Changes to a minibinder against a SnoaL-like domain protein

The target was a SnoaL-like domain protein from Jannaschia.

Target sequence: MTDTDTNTAAAALRAEVAAWMGALDGGDLEGVLACCHDDIVLANAGSPTDRGLGTMRECYAPRIADFDIRSGWDEETLVVHGGTGVVVGRYAVSMTPKDGGEIREIAGRVALTCVRGADGRWRMLADVDNT

Starting binder sequence: MIRVNVLRNRLTGRPLLWFSPLTPEIVERIRERFGPDAEPVSEVEVDDPRDVWEAAEEALREAAQ

Computed backbone of the complex, before any changes:
């Protein structure tokens, strides 16, 4: 194991997290789902723990349909160990209702557990956050 | 095509990404959420979302020179 191999894996993991944020900001539901493992676990603050791409679609589709989403990301730490990666960072999401109304703002810290598939691509397996 | 605004945390040097346009009001909110030392650097534009981070790091390196 070399620092070069770890740095390449970390760069790929960072790229996937940024792609996820960009897809959400662009209202690209299929892009959001493409960053996720089929068995993804969602444990977001204020919500029951749930699983799967169906849950991801049910969670994000209404947000994308009803809100203009703006997001920010400040990575705090990233750890890669073999085919497992953990990214911890602070996020901010601003949701402006498309039909008018108060902007909703959510911010907090998220821990993303990601796994690398046989195709070499990182996918999020767990999304656990607080506020 | 994805446009991302890159900011720098002046205390840590790490990039902070904002995936939407910046206005002075938004910069103020970013500082409230991420800290008063967040400083806008540049906007980057990439075709592939997976190139965002590399472009952001390059923008920070160029601004530091």
């Amino acid at each position: 194991m070399t620092d070069t191999d770890t740095n390449t894996a970390a760069a790929a993991l960072r790229a996937e997290v940024a792609a996820w944020m960009g897809a959400l900001d662009g209202g690209d539901l299929e892009g959001v789902l493409a960053c996720c493992h089929d068995d993804i676990v969602l444990a977001n603050a204020g919500s029951p723990t749930d699983r799967g791409l169906g849950t991801m679609r049910e969670c994000y589709a209404p947000r994308i349909a009803d809100f203009d989403i703006r997001s920010g990301w400040d990575e705090e730490t990233l750890v890669v160990h073999g085919g497992t990666g953990v990214v911890v960072g602070r996020y901010a999401v601003s949701m402006t209702p498309k039909d008018g109304g108060e902007i909703r703002e959510i911010a907090g810290r998220v821990a993303l557990t990601c796994v690398r598939g046989a195709d070499g691509r990182w996918r999020m397996l767990a999304d656990v956050d607080n506020t | 095509m994805i446009r991302v605004n890159v900011l720098r945390n002046r205390l840590t040097g790490r990039p902070l990404l904002w995936f939407s346009p910046l206005t002075p009001e938004i910069v103020e909110r970013i500082r409230e959420r991420f800290g008063p030392d967040a400083e806008p650097v540049s906007e980057v534009e990439v075709d592939d979302p997976r190139d965002v981070w590399e472009a952001a790091e390059e923008a920070l390196r160029e601004a530091a020179q």

Every structure and binding effect described here was predicted by computation, and none was measured.

Changing binder arginine 33 to methionine was predicted to benefit binding, and this variant became the baseline. In the binder's first helix, Arg33 had formed a salt bridge with target Glu105 and rested against Ala107. Met33 instead lay against target Ala92 and made a backbone hydrogen bond to Arg90. An uncharged, flexible side chain probably suited this alanine-bearing patch well enough to outweigh the lost charge pair.

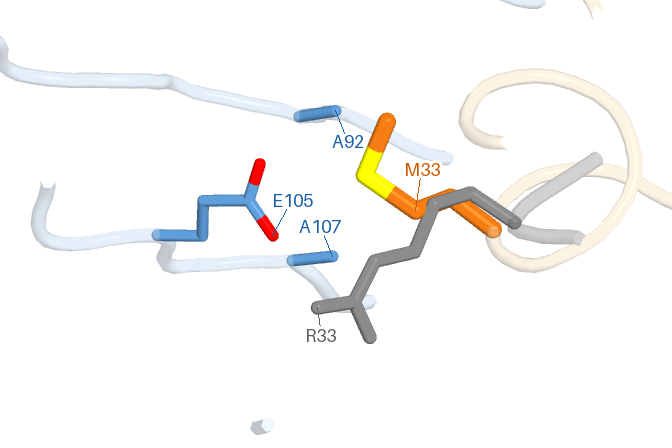
Arginine 33 to methionine, with the old side chain gray, the new one orange, and target Ala92, Glu105 and Ala107 blue. Throughout, dashed lines are the polar contacts of just the one model drawn; only those that persist from model to model count as bonds in the text.

With binder tryptophan 18 changed to tyrosine, predicted affinity fell below the baseline. From the binder's second strand, Trp18 had covered target Arg70, Ser71 and Gly72, whereas Tyr18 reached only Ser71. Glycine leaves a strand's backbone exposed, and the broad tryptophan ring seemed the better cover for it.

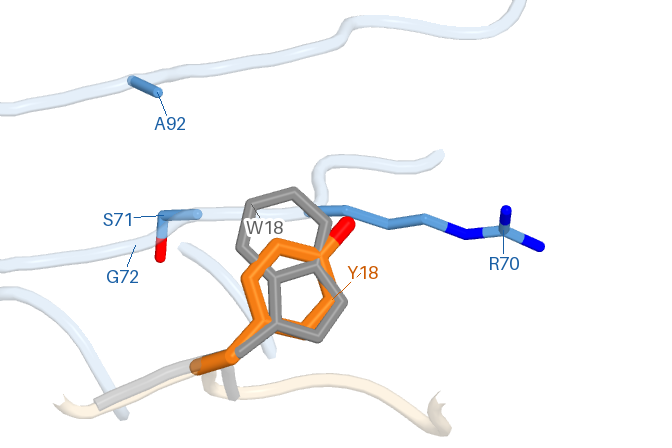
Tryptophan 18 to tyrosine, near target Arg70, Ser71, Gly72 and Ala92.

The variant taking binder leucine 16 to phenylalanine was expected to bind less tightly than the baseline. Both side chains sat on the second strand against target Asp74. The larger ring found no new partner, and the contacts did not explain the decline.

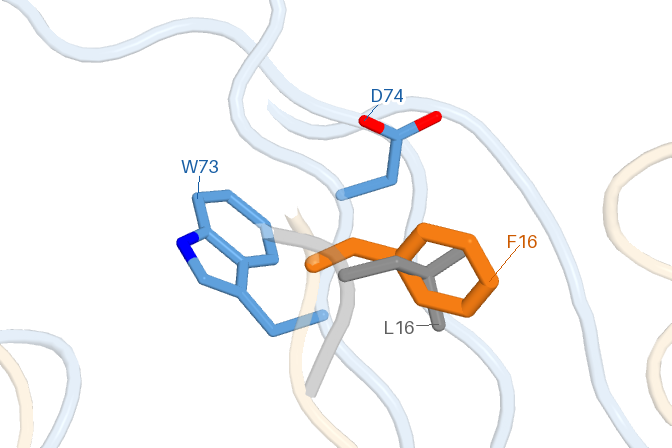
Leucine 16 to phenylalanine, beside target Trp73 and Asp74.

Changing binder phenylalanine 19 to aspartate left the baseline as much the better binder in the predictions. Phe19 had reached from the second strand to target Ala18, Met21, Gly22 and Asp25, all on a helix. Asp19 kept the backbone pairing with target Ser71 and touched Arg70, but abandoned the nonpolar helix contacts and put negative charge near Asp25. Binder Trp18 also lost target Arg70, and binder Ser20 its hydrogen bond to Asp25. Lost burial and charge repulsion probably both contributed.

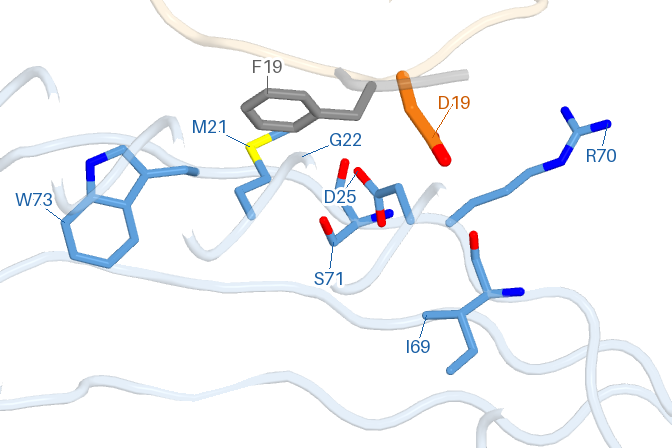
Phenylalanine 19 to aspartate, among target Met21, Gly22, Asp25, Arg70 and Ser71.

The change of binder leucine 17 to glutamate was computed to be highly detrimental. Either residue paired its backbone with target Trp73 from the second strand, and binder Trp53 gained a contact with target Glu75, so the contacts offered no clear cause. Possibly a charged group was costly so close to the paired strands, where it might be shielded from water.

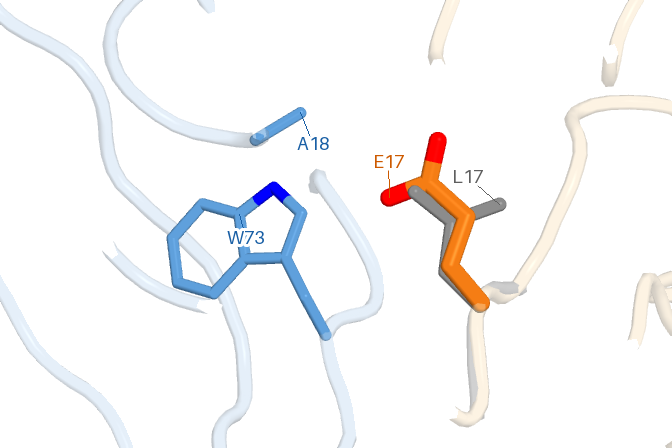
Leucine 17 to glutamate, near target Ala18 and Trp73.

For binder phenylalanine 19 to tyrosine, predicted affinity stayed about level, and Phe19 was retained. Tyr19 preserved the contacts with target Met21, Gly22 and Asp25 and the backbone pairing with Ser71, while trading packing on Ala18 for a hydrogen bond to that residue's backbone. The aromatic ring appeared to be what mattered, with the hydroxyl adding no net benefit.

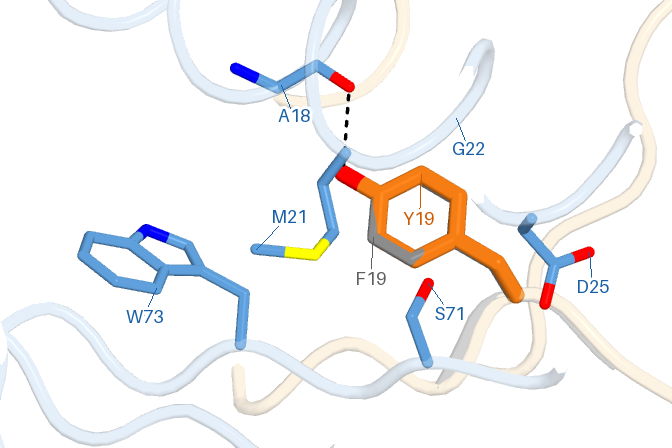
Phenylalanine 19 to tyrosine, with target Ala18, Met21, Gly22, Asp25 and Ser71.

Changing binder serine 20 to isoleucine gave a variant expected to bind far more weakly than the baseline. In the loop after the second strand, Ser20 had hydrogen-bonded to target Asp25 and Arg70; Ile20 merely leaned on Arg70. Binder Trp18 gained target Ala92 but lost Arg70, binder Phe19 lost Ala18, and binder Phe34 lost Gly72. This spread suggested that a bulky, branched residue in the loop unsettled the surrounding fit.

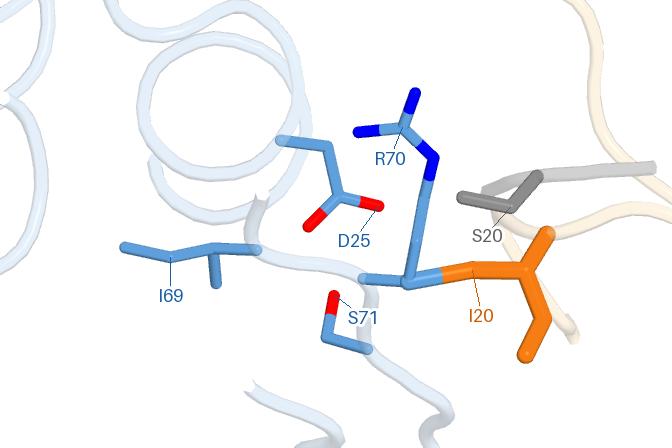
Serine 20 to isoleucine, beside target Asp25, Ile69, Arg70 and Ser71.

With binder leucine 16 changed to glutamine, the baseline remained the better predicted binder. Gln16 stayed against target Asp74 and added a hydrogen bond to it, but binder Trp18 lost target Arg70 and binder Ser20 lost its bond to Asp25. The new polar contact apparently did not make up for a poorer fit along the strand.

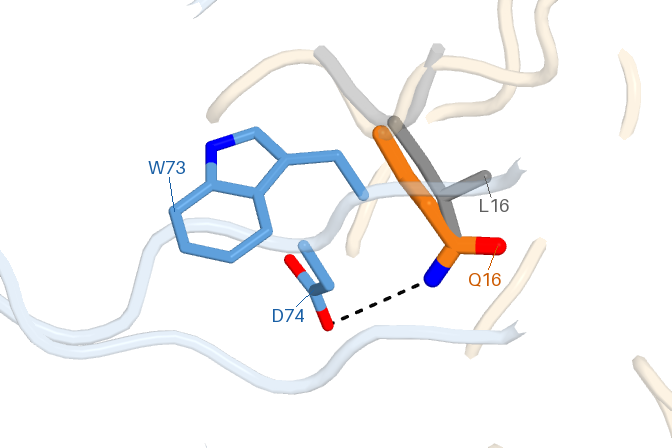
Leucine 16 to glutamine, next to target Trp73 and Asp74.

Changing binder phenylalanine 19 to lysine was predicted to be severely detrimental. The model could not place this variant reliably on the target, so there were no new contacts to interpret. Lysine might have complemented target Asp25, but with both charges faring badly and tyrosine tolerated, the site seemed to need a ring against the target helix.

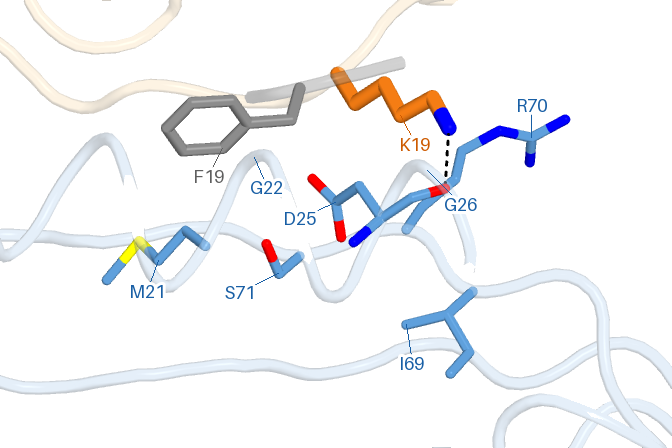
Phenylalanine 19 to lysine, with target Met21, Gly22, Asp25, Arg70 and Ser71.

For binder arginine 14 to tyrosine, computed affinity dropped relative to the baseline. The arginine, on the second strand, had hydrogen-bonded to the backbone of target Glu75; Tyr14 instead packed against and hydrogen-bonded to the target's own Arg14. Binder Ile2, Leu17 and Trp53 picked up contacts with target Gly22, Ala18 and Ala15, respectively, but binder Trp18 lost Arg70 and Ser71, and Phe19 lost Ala18. The binder may have shifted at the expense of its aromatic contacts, besides losing a positive charge near an acidic stretch.

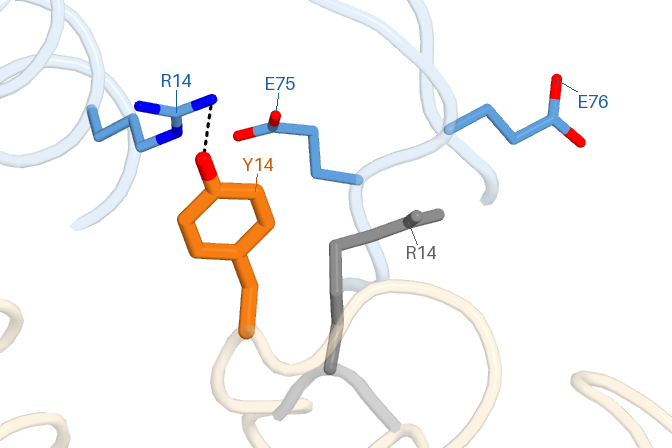
Arginine 14 to tyrosine, near target Arg14, Glu75 and Glu76.

The variant taking binder asparagine 9 to glutamine was expected to bind far more tightly than the baseline, and replaced it. Asn9, on the first strand, had made no steady contact with the target, whereas Gln9 hydrogen-bonded to target Asp74 and Arg90. The extra methylene probably brought the amide, which can both donate and accept hydrogen bonds, within reach of these oppositely charged residues. Binder Glu57 also gained a salt bridge with target Arg14, although binder Arg14 came near the like charge of target Arg90.

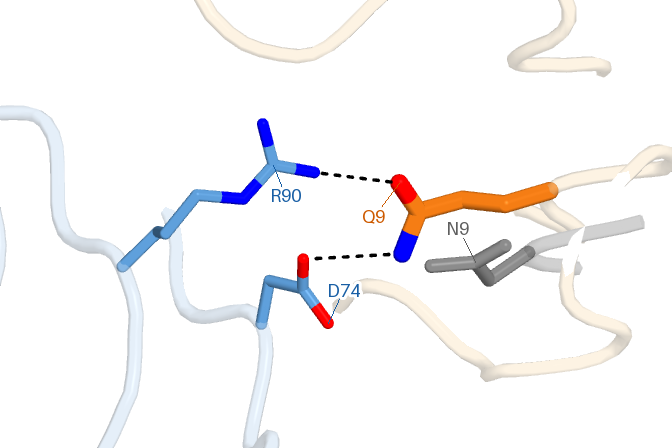
Asparagine 9 to glutamine, with target Asp74 and Arg90.

Changing binder isoleucine 2 to leucine left the baseline, now carrying Met33 and Gln9, ahead in predicted binding. Ile2, on the first strand, had only grazed target Gly22. Leu2 settled against it and binder Met33 reached target Ala107, but binder Glu57 lost its salt bridge with target Arg14. That loss, or leucine's weaker preference for strands, may have outweighed the added packing.

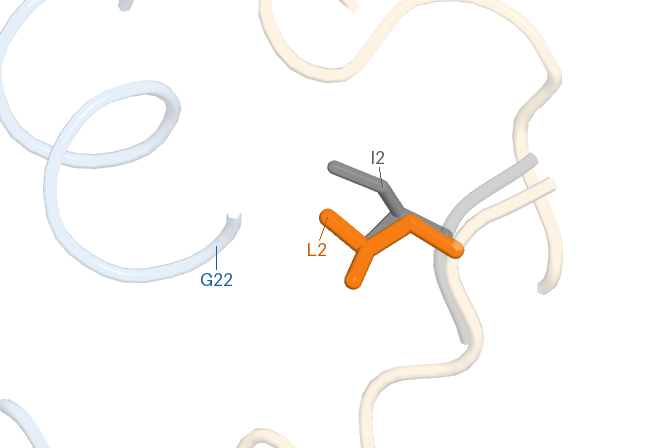
Isoleucine 2 to leucine, beside target Gly22.

The change of binder phenylalanine 34 to lysine was computed to be strongly detrimental, and yielded no dependable bound arrangement. From the first helix, Phe34 had lain across target Gly72, Asp74, Arg90, Tyr91 and Ala92, with a backbone hydrogen bond to Arg90. A flat ring plausibly suited this surface spanning neighboring strands, where lysine would offer less cover and bring positive charge near Arg90.

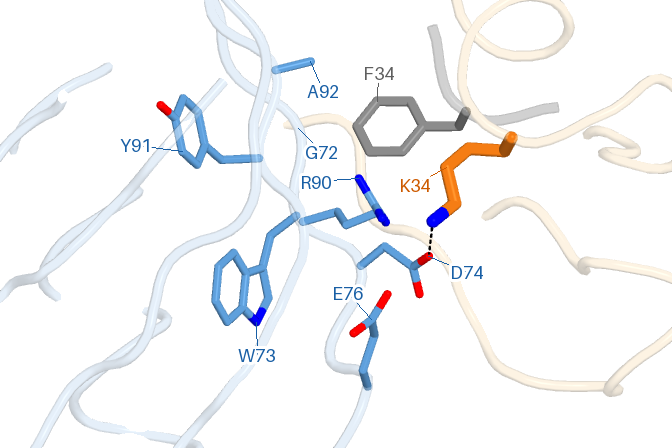
Phenylalanine 34 to lysine, with target Gly72, Asp74, Arg90, Tyr91 and Ala92.

For binder leucine 16 to alanine, predicted affinity fell steeply. In this baseline Leu16 only brushed target Trp73, while Ala16 touched Asp74. Binder Arg14 regained its bond to the backbone of target Glu75 and binder Phe34 reached Trp73, but binder Ser20, Val52 and Glu57 lost their contacts with target Asp25, Ala18 and Arg14, respectively. Since larger, polar and smaller replacements all did worse, leucine may have supported the binder's own packing more than it gripped the target.

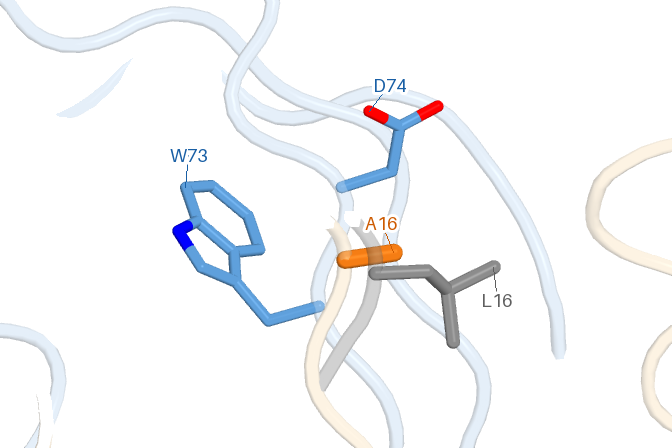
Leucine 16 to alanine, near target Trp73 and Asp74.

The variant taking binder arginine 29 to tyrosine was expected to bind about as well as the baseline, and was not adopted. Arg29, in the first helix, had formed a salt bridge with target Glu105; Tyr29 rested against Glu105 and Ala92. Packing apparently substituted for the charge pair at little net cost.

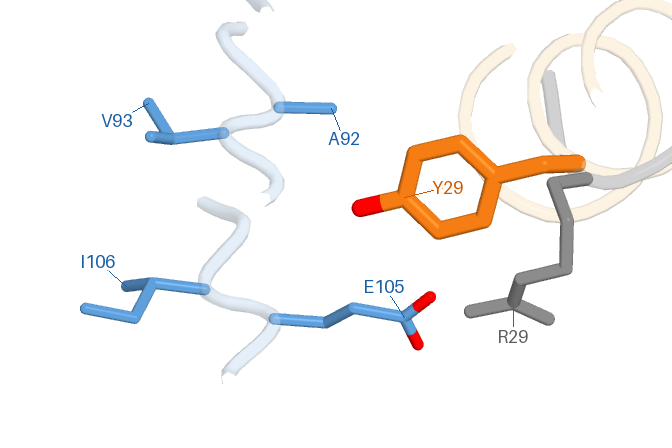
Arginine 29 to tyrosine, with target Ala92, Val93, Glu105 and Ile106.

Changing binder tryptophan 18 to threonine left the baseline as the stronger predicted binder. Thr18 no longer reached target Arg70 and scarcely met Ser71 and Gly72. Binder Phe19 also lost target Ala18, and binder Ser20 its bond to Asp25. Threonine favors strands but, like tyrosine, probably covered too little of this surface.

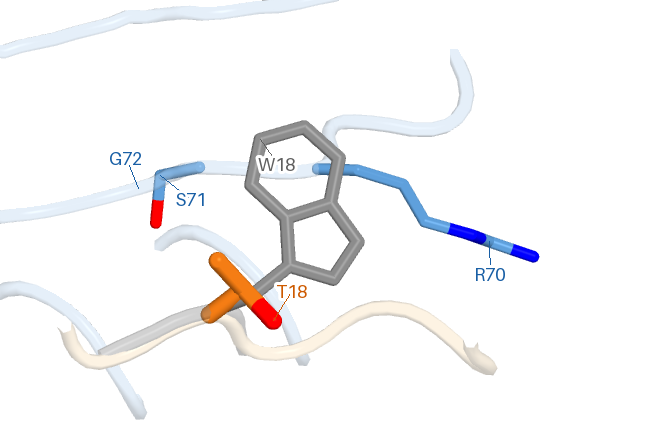
Tryptophan 18 to threonine, against target Arg70, Ser71 and Gly72.

Changing binder serine 20 to glycine was predicted to be beneficial, and the change was kept. Ser20 had hydrogen-bonded to target Asp25 and packed against Arg70, and Gly20 made only faint contact with either. However, binder Pro21 now lay against target Arg70, and binder Met33 against Ala107. Taken with the isoleucine result, this suggested that room and flexibility in the loop mattered more than serine's hydrogen bond.

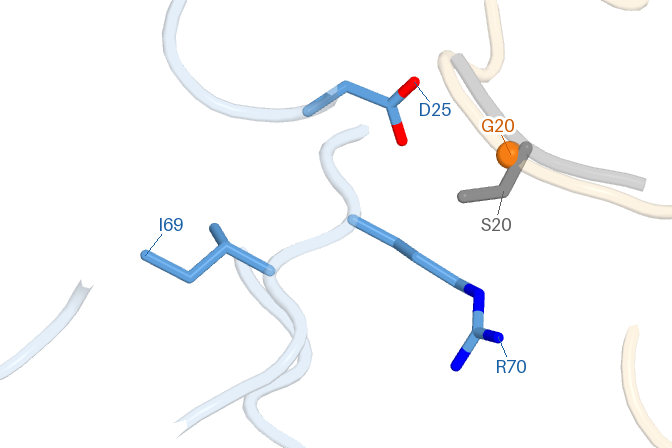
Serine 20 to glycine, near target Asp25, Ile69 and Arg70.

The best design combined arginine 33 to methionine, asparagine 9 to glutamine and serine 20 to glycine. It was predicted to bind far better than the starting design, with a confidently modelled interface.

Final binder sequence: MIRVNVLRQRLTGRPLLWFGPLTPEIVERIREMFGPDAEPVSEVEVDDPRDVWEAAEEALREAAQ

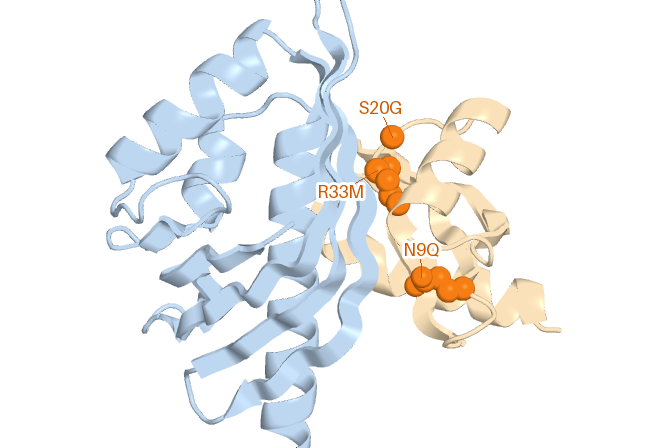
The final complex, with the target pale blue, the binder pale orange and the side chains that differ from the start as orange spheres.

Overall, the predictions favored a binder strand paired through the backbones of Leu17 and Phe19 with target Trp73 and Ser71, and supported by aromatic side chains. These were tryptophan at binder position 18 over target Arg70 to Gly72, phenylalanine or tyrosine at 19 against the target helix, and phenylalanine at 34 across the strands around target Gly72 and Ala92. They also favored glutamine at binder position 9 to bridge target Asp74 and Arg90, methionine at 33 by target Ala92 and Ala107, and glycine at 20. Position 29 accepted arginine or tyrosine.

Binder Ile2, Leu16 and Leu17 were best left alone, as was binder Arg14, which ended in salt bridges with target Asp74 and Glu76. The second helix, never varied, set binder Pro49, Val52 and Trp53 against the target helix, with salt bridges from binder Arg50 to target Glu16 and binder Glu57 to target Arg14. The predictions disfavored the charged replacements tried at binder positions 17, 19 and 34, smaller side chains at 18, bulk at 20, and new local contacts gained at the expense of the fit elsewhere.